# Side-chain swaps in a nanobody against a Clostridium Se/S carrier-like protein

The target was the putative Se/S carrier protein-like domain-containing protein from Clostridium.

Target sequence: MKDLNVCIIAFPSTSESVNLYKVLKNKRYNVVMIQTPCTISAGCARSIEIKENDLENIINEIKTNNIEIRGIFRKALSESTRRYYYEELSF

Starting nanobody, numbered sequentially along the chain: QVQLQESGGGLVQPGGSLRLSCAASGFNINAYNMSWVRQAPGEGREWVSYIKVFNDRTYYADSVKGRFTIARDNVKNTLYLLMDSLKSDDTAVYYCARSRVTPERLLQGGGNAVWGQGTQVTVSS

Backbone model:
Amino acid sequence: MKDLNVCIIAFPSTSESVNLYKVLKNKRYNVVMIQTPCTISAGCARSIEIKENDLENIINEIKTNNIEIRGIFRKALSESTRRYYYEELSF
Amino acid sequence: QVQLQESGGGLVQPGGSLRLSCAASGFNINAYNMSWVRQAPGEGREWVSYIKVFNDRTYYADSVKGRFTIARDNVKNTLYLLMDSLKSDDTAVYYCARSRVTPERLLQGGGNAVWGQGTQVTVSS
Repeated sequence: MKDLNVCIIAFPSTSESVNLYKVLKNKRYNVVMIQTPCTISAGCARSIEIKENDLENIINEIKTNNIEIRGIFRKALSESTRRYYYEELSF
Repeated sequence: QVQLQESGGGLVQPGGSLRLSCAASGFNINAYNMSWVRQAPGEGREWVSYIKVFNDRTYYADSVKGRFTIARDNVKNTLYLLMDSLKSDDTAVYYCARSRVTPERLLQGGGNAVWGQGTQVTVSS
């Protein structure tokens, strides 16, 4: 499995994703708003892609700001199919 | 350096109480699922208690439910296990662990777990 060093954060609503995005940008984290991969959520949901090394600090921001999330996933590459997939982390 | 260091074990009489501590360094316990696991002599590891990152929901094995309490102190970056009404069956080495997996996968060696060195608890008359 190739190391991509990114995670994505999925949300129950767009308002939660926008709220966290603003907090993280204000604190100068390197984060990207993306469309939630279909393997994680059907529909037009938005997620935040973050650097894996920032995960611990970003979890603290989520808790401090009382932001509700659906889950956090680590992005990985399947060597056999050569496609990206997501591993859900337990929280 | 990511480390967990347990303390507070010892010899206690049945019916007694102990408070175990697990000091964490190199990471914030607030960002991980934290567990207590014990291993009695000659036996496999048994999951004891678990506290989740979000909502701080706590879980206990049936064998300790109502007697043990897991708690997290984010200021001191320390996990606690408060043990009341101790029985001889509670004699074991107690370990704390951080993980991003369920207790079942933790016991199977999965999920980038970090373990402490253990602290001995002996319940004997």

All structures and binding effects described here were predicted by a model, and experiments might show something different.

## Tyrosine in place of Val53

Tyrosine in place of the nanobody's Val53, in CDR2, decreased predicted affinity. The valine had rested against target Lys63 and Phe91, with its backbone hydrogen-bonded to Lys63. The mutant could not be placed reliably, so crowding by the larger ring was only a possible explanation. The starting design remained the baseline.

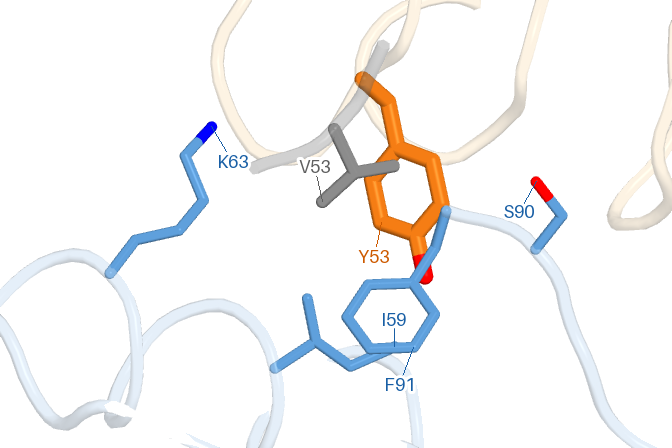
Tyrosine (orange) in place of Val53 (gray), with target Ile59, Lys63, Ser90 and Phe91 in blue. These views use one predicted model apiece and draw its polar contacts as dashes; only those that persist from model to model count as bonds in the text.

## Glycine in place of Val101

In CDR3, glycine in place of Val101 was predicted to be deleterious. The valine had only grazed target Ser90, which hardly explained the loss, and the mutant had no dependable pose. Glycine may have loosened the loop.

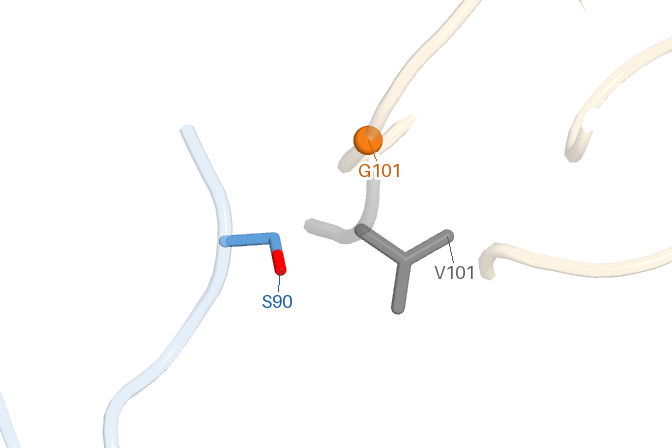
Glycine in place of Val101, beside target Ser90.

## Asparagine in place of Lys52

Asparagine in place of CDR2's Lys52 had a negative predicted effect. The lysine had lain against target Phe91 and hydrogen-bonded to its backbone. Asparagine was perhaps too short to do the same, although its contacts were uncertain.

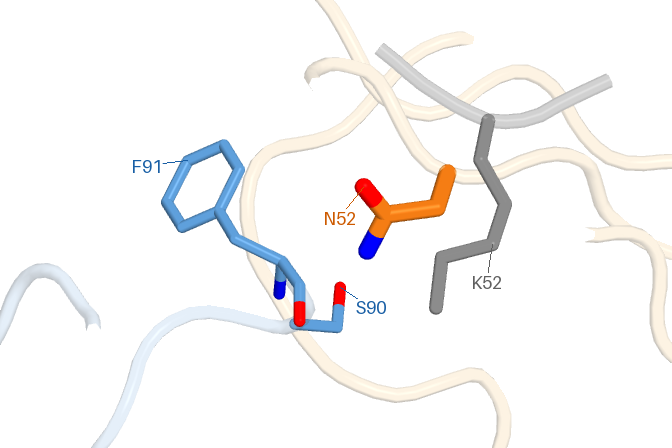
Asparagine in place of Lys52, with target Ser90 and Phe91.

## Tryptophan in place of Arg100

With tryptophan in place of Arg100 in CDR3, predicted affinity increased greatly, and this mutant became the baseline. Arginine had packed against target Leu55, Leu89 and Phe91 and made a main-chain hydrogen bond with Ser90. Tryptophan kept all of that and also reached Ile59. A broad, uncharged ring probably suited this hydrophobic patch better than a charged side chain did. The gain came even though nanobody Asn33 lost a hydrogen bond to Ser90 and its packing against Phe91.

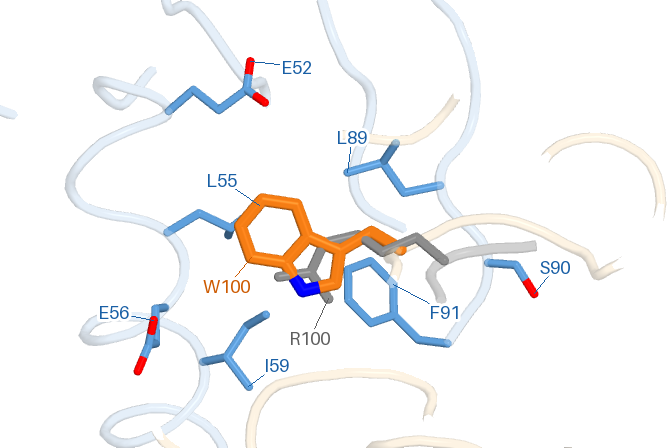
Tryptophan in place of Arg100, among target Leu55, Ile59, Leu89, Ser90 and Phe91.

## Lysine in place of Val53

Lysine in place of Val53 was predicted to be strongly deleterious. In the baseline, this CDR2 valine touched target Phe91 and bonded to Lys63 through its backbone. No trustworthy complex emerged, but a long, positive side chain plausibly fitted poorly so near the target's own lysine.

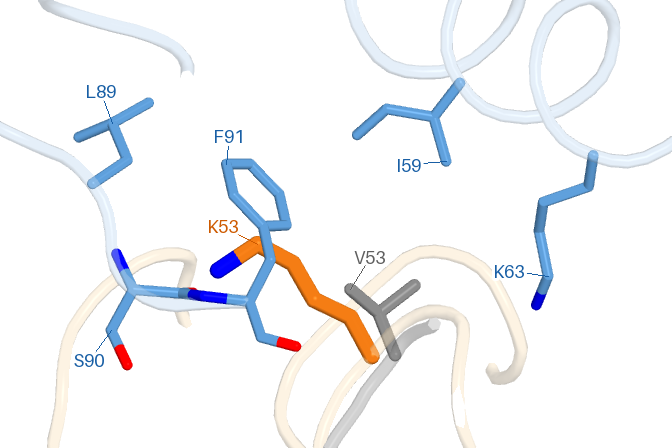
Lysine in place of Val53, laid onto the earlier design's pose, with target Ile59, Lys63 and Phe91.

## Aspartate in place of Phe54

Aspartate in place of Phe54, in CDR2, sharply decreased predicted affinity. The ring had nestled among target Ile59, Ile62, Lys63, Ile69 and Phe91. The mutant's position was unresolved, but a small carboxylate would be expected to give up that packing and be costly to bury in such apolar surroundings.

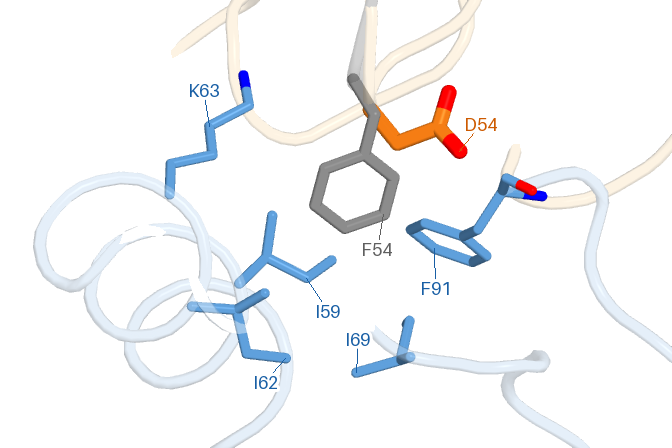
Aspartate in place of Phe54, with target Ile59, Ile62, Lys63, Ile69 and Phe91.

## Tyrosine in place of Phe54, alanine in place of Arg105

Tyrosine in place of Phe54, together with alanine in place of Arg105, had a large negative predicted effect. Tyrosine added a hydroxyl to the ring that had sat among the target's isoleucines, while alanine removed the CDR3 charge that had formed a salt bridge with target Glu87. Either could have hurt, and with neither swap tested alone and no reliable pose, the blame could not be divided.

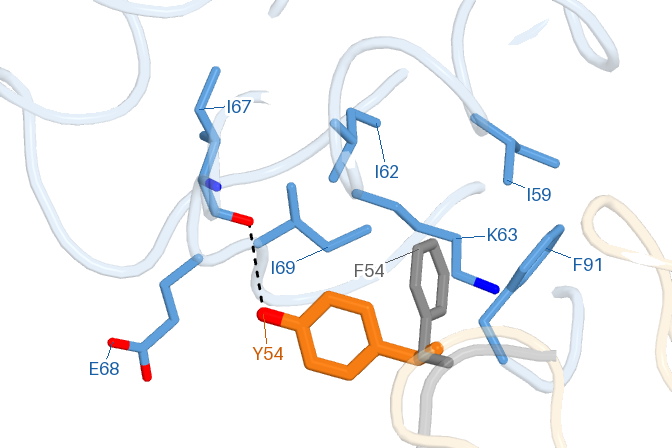
Tyrosine in place of Phe54, with target Ile59, Ile62, Lys63, Ile69 and Phe91.

## Leucine in place of Phe54

Leucine in place of Phe54 was predicted to be neutral. It still touched target Lys63, Ile69 and Phe91, though no longer Ile59 or Ile62. Set beside the aspartate result, this suggested that hydrophobicity mattered more here than aromaticity. The baseline kept phenylalanine.

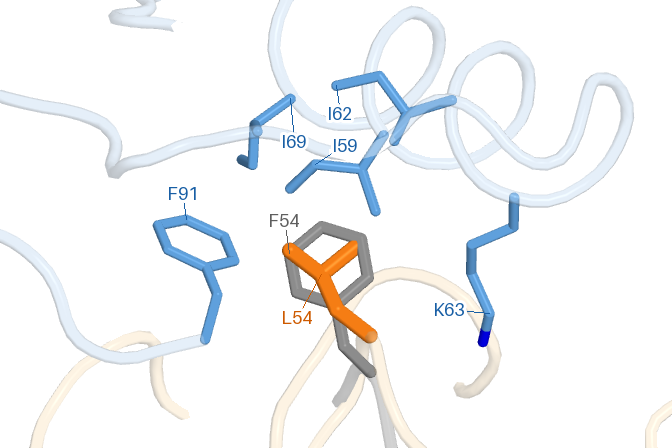
Leucine in place of Phe54, among target Ile59, Ile62, Lys63, Ile69 and Phe91.

## Isoleucine in place of Asn30, phenylalanine in place of Tyr32

Two CDR1 swaps, isoleucine in place of Asn30 and phenylalanine in place of Tyr32, together decreased predicted affinity. Isoleucine kept the backbone bond to target Lys63 but lost asparagine's side-chain hydrogen bond and packing there. Phenylalanine still leaned on target Glu56 but lacked the hydroxyl that had bonded to it. This charged stretch of helix seemed to prefer polar partners, though each swap's share was unknown.

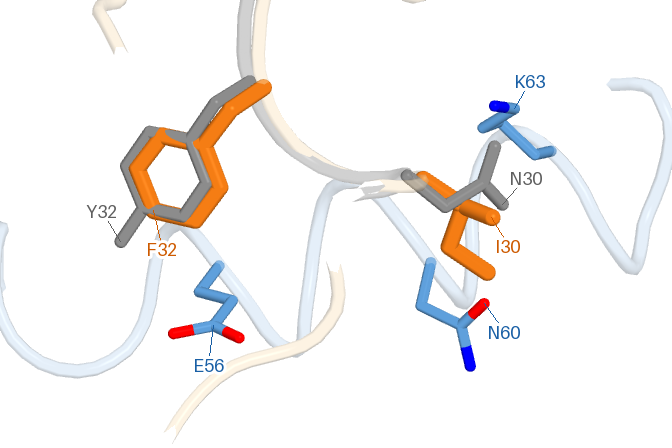
Isoleucine in place of Asn30 and phenylalanine in place of Tyr32, with target Glu56, Asn60 and Lys63.

## Histidine in place of Thr102

Histidine in place of CDR3's Thr102 left predicted affinity about the same and was not kept. Both residues merely brushed target Ser90.

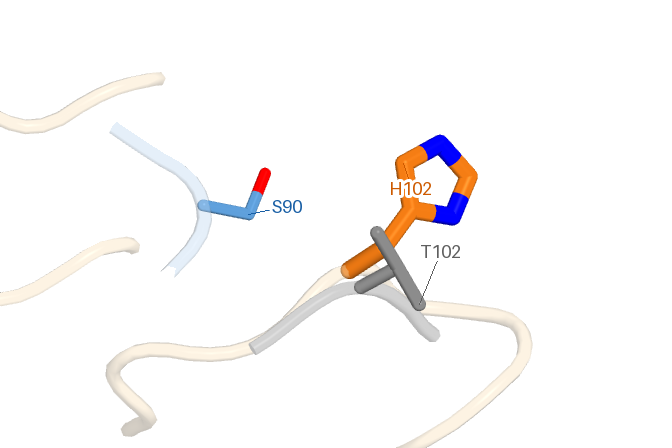
Histidine in place of Thr102, beside target Ser90.

## Threonine in place of Asn28, arginine in place of Asn112

Threonine in place of Asn28, combined with arginine in place of Asn112, was predicted to be beneficial, and both entered the baseline. In CDR1, threonine retained the backbone bond to target Glu56 and added side-chain hydrogen bonds to Glu56 and Asn60. In CDR3, where asparagine had made no lasting contact, arginine formed salt bridges with target Asp3 and Glu52, although it also approached the positive Arg74. Either set of new polar contacts could have supplied the gain.

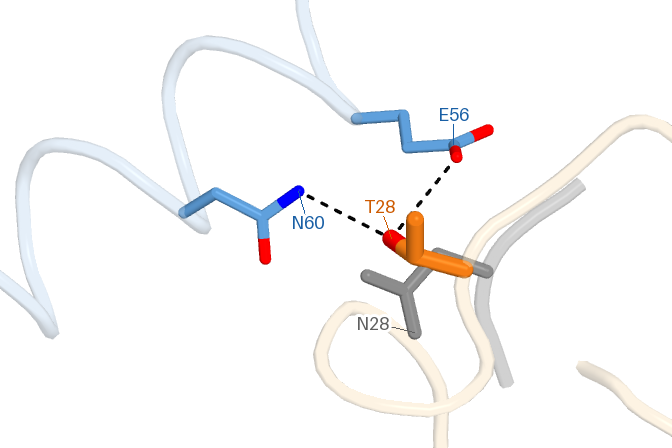
Threonine in place of Asn28, with target Glu56 and Asn60.

## Serine in place of Thr102

For serine in place of Thr102, the predicted effect was neutral, and threonine stayed. Like threonine and histidine, serine only skimmed target Ser90, suggesting that this side chain contributed little to the interface.

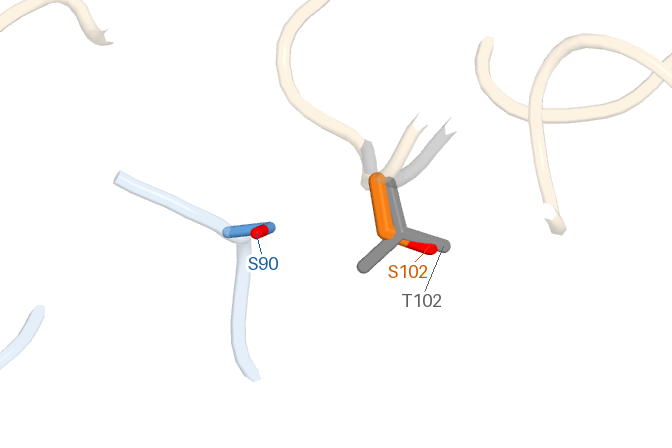
Serine in place of Thr102, beside target Ser90.

## Leucine in place of Asn33, lysine in place of Val53

With leucine in place of Asn33 and lysine in place of Val53, predicted affinity decreased steeply. Leucine could not make the CDR1 asparagine's hydrogen bond to the backbone of target Ser90, and lysine replaced the valine lying against Phe91. The mutant found no convincing pose. Since lysine alone had been very damaging on the previous baseline, it may have accounted for the whole loss.

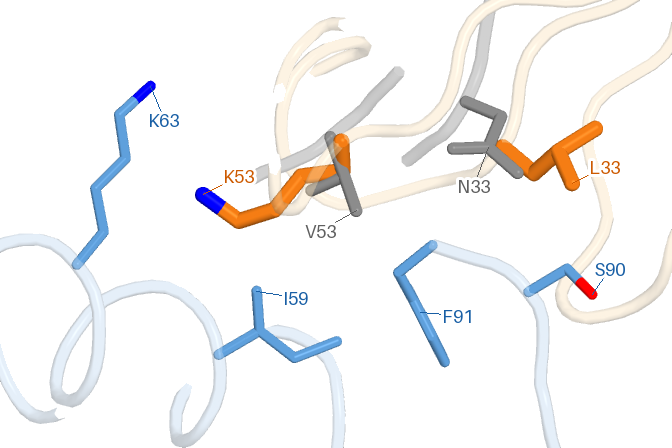
Leucine in place of Asn33 and lysine in place of Val53, with target Ile59, Lys63, Ser90 and Phe91.

## Glutamate in place of Thr28, glutamine in place of Asn30

The mutant with glutamate in place of Thr28 and glutamine in place of Asn30 showed a decrease in predicted affinity. Both positions kept their backbone bonds and their hydrogen bonds to target Asn60. However, glutamate lost the side-chain bond to target Glu56 and brought a like charge near it, while glutamine lost the side-chain bond and packing with Lys63. The shorter residues probably matched the distance to the helix better.

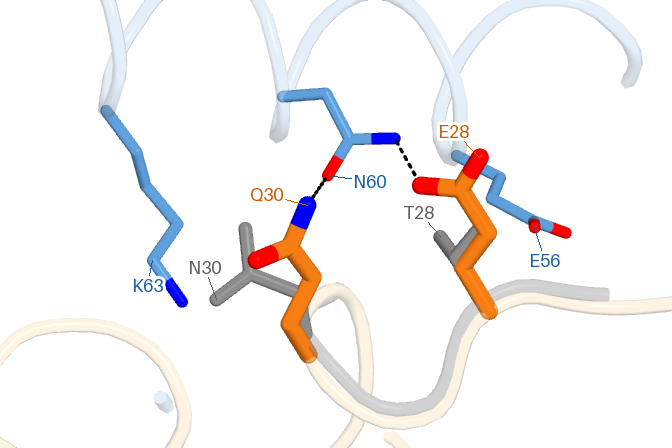
Glutamate in place of Thr28 and glutamine in place of Asn30, with target Glu56, Asn60 and Lys63.

## Arginine in place of Asn33

Arginine in place of Asn33 had a positive predicted effect and joined the baseline. Asparagine had offered a hydrogen bond to the backbone of target Ser90. Arginine bonded to the backbone of Phe91 instead and lay against both residues. Its length probably helped by providing a packing surface as well as a donor at the tip.

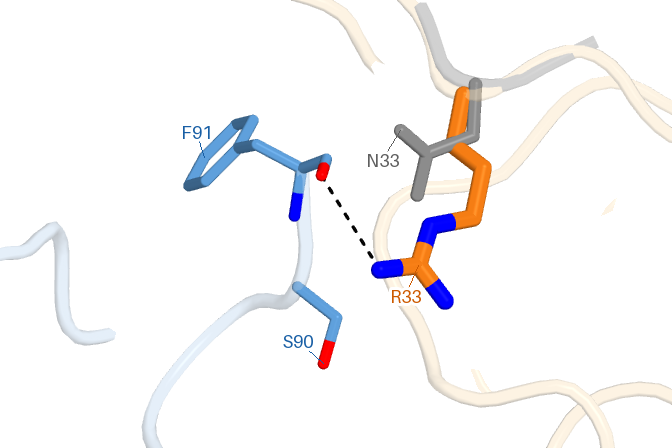
Arginine in place of Asn33, with target Ser90 and Phe91.

## Glycine in place of Val53

Glycine in place of Val53 was predicted to be highly deleterious. It removed the side chain that had touched target Phe91, and the complex could not be modelled with confidence. As tyrosine and lysine had also fared badly, the position seemed to need valine's compact, apolar shape, perhaps partly to support neighbouring Phe54.

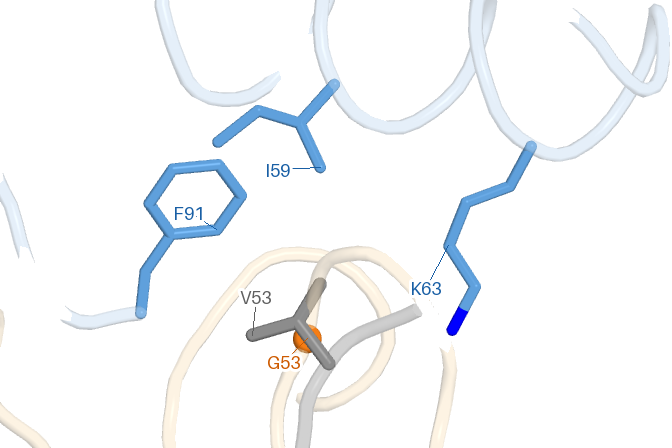
Glycine in place of Val53, with target Ile59, Lys63 and Phe91.

## Isoleucine in place of Arg33, asparagine in place of Arg112

Isoleucine in place of Arg33, paired with asparagine in place of Arg112, decreased predicted affinity. Isoleucine touched target Ser90 but let go of Phe91, and asparagine gave up the salt bridges to Asp3 and Glu52, scarcely reaching Arg74.

Other contacts shifted too. Nanobody Lys52 gained a bond to the Ser90 backbone, Phe54 reached target Ile72, Trp100 traded target Ile59 for Glu52, and Asn30 lost its bond to target Asn60. The gains evidently did not offset the losses, though neither swap could be singled out.

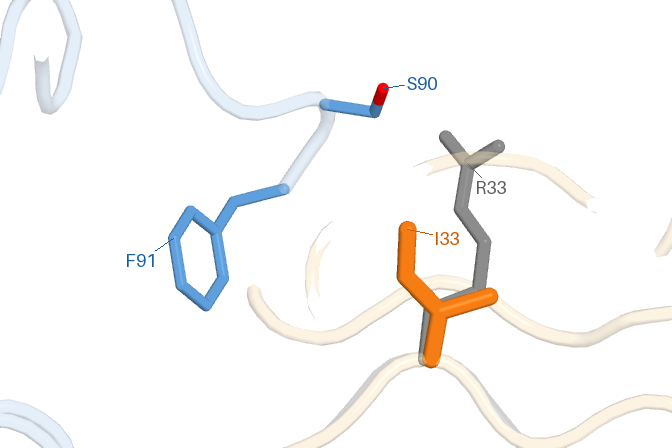
Isoleucine in place of Arg33, with target Ser90 and Phe91.

## The resulting design and the target's preferences

The best design carried threonine in place of Asn28, arginine in place of Asn33, tryptophan in place of Arg100 and arginine in place of Asn112. Its predicted affinity was far above that of the start, and its interface was modelled with confidence.

Final sequence: QVQLQESGGGLVQPGGSLRLSCAASGFTINAYRMSWVRQAPGEGREWVSYIKVFNDRTYYADSVKGRFTIARDNVKNTLYLLMDSLKSDDTAVYYCARSWVTPERLLQGGGRAVWGQGTQVTVSS

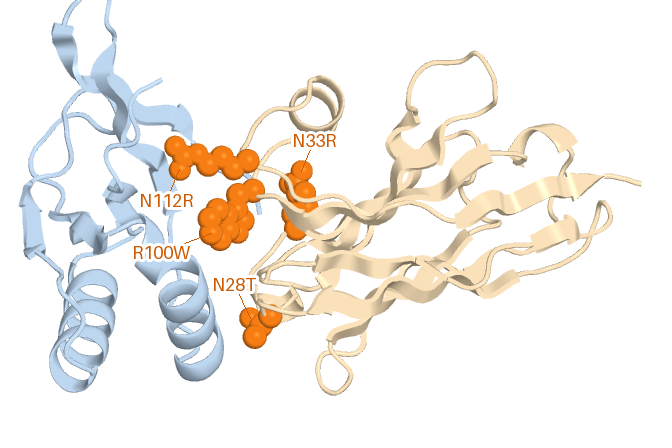
The whole final complex, with the target pale blue, the nanobody pale orange and the side chains that differ from the start as orange spheres.

The predictions favored a hydrophobic core around target Ile59 and Phe91, built from nanobody Trp100, a compact valine at 53, and phenylalanine or leucine at 54. Beside it they favored hydrogen-bonding side chains in CDR1, with Thr28, Asn30 and Tyr32 facing the target's helical Glu56, Asn60 and Lys63. Long, basic residues at nanobody positions 33 and 52 suited the target's terminal Phe91. Arg112 paired with target Asp3 and Glu52, although its benefit was never isolated.

The predictions argued against charge at nanobody positions 54 and 100, against a bulky, charged or absent side chain at 53, and against asparagine at 52 or glycine at 101. Paired swaps that lengthened the polar CDR1 residues or made them apolar were also disfavored, whereas position 102 tolerated both alternatives tried.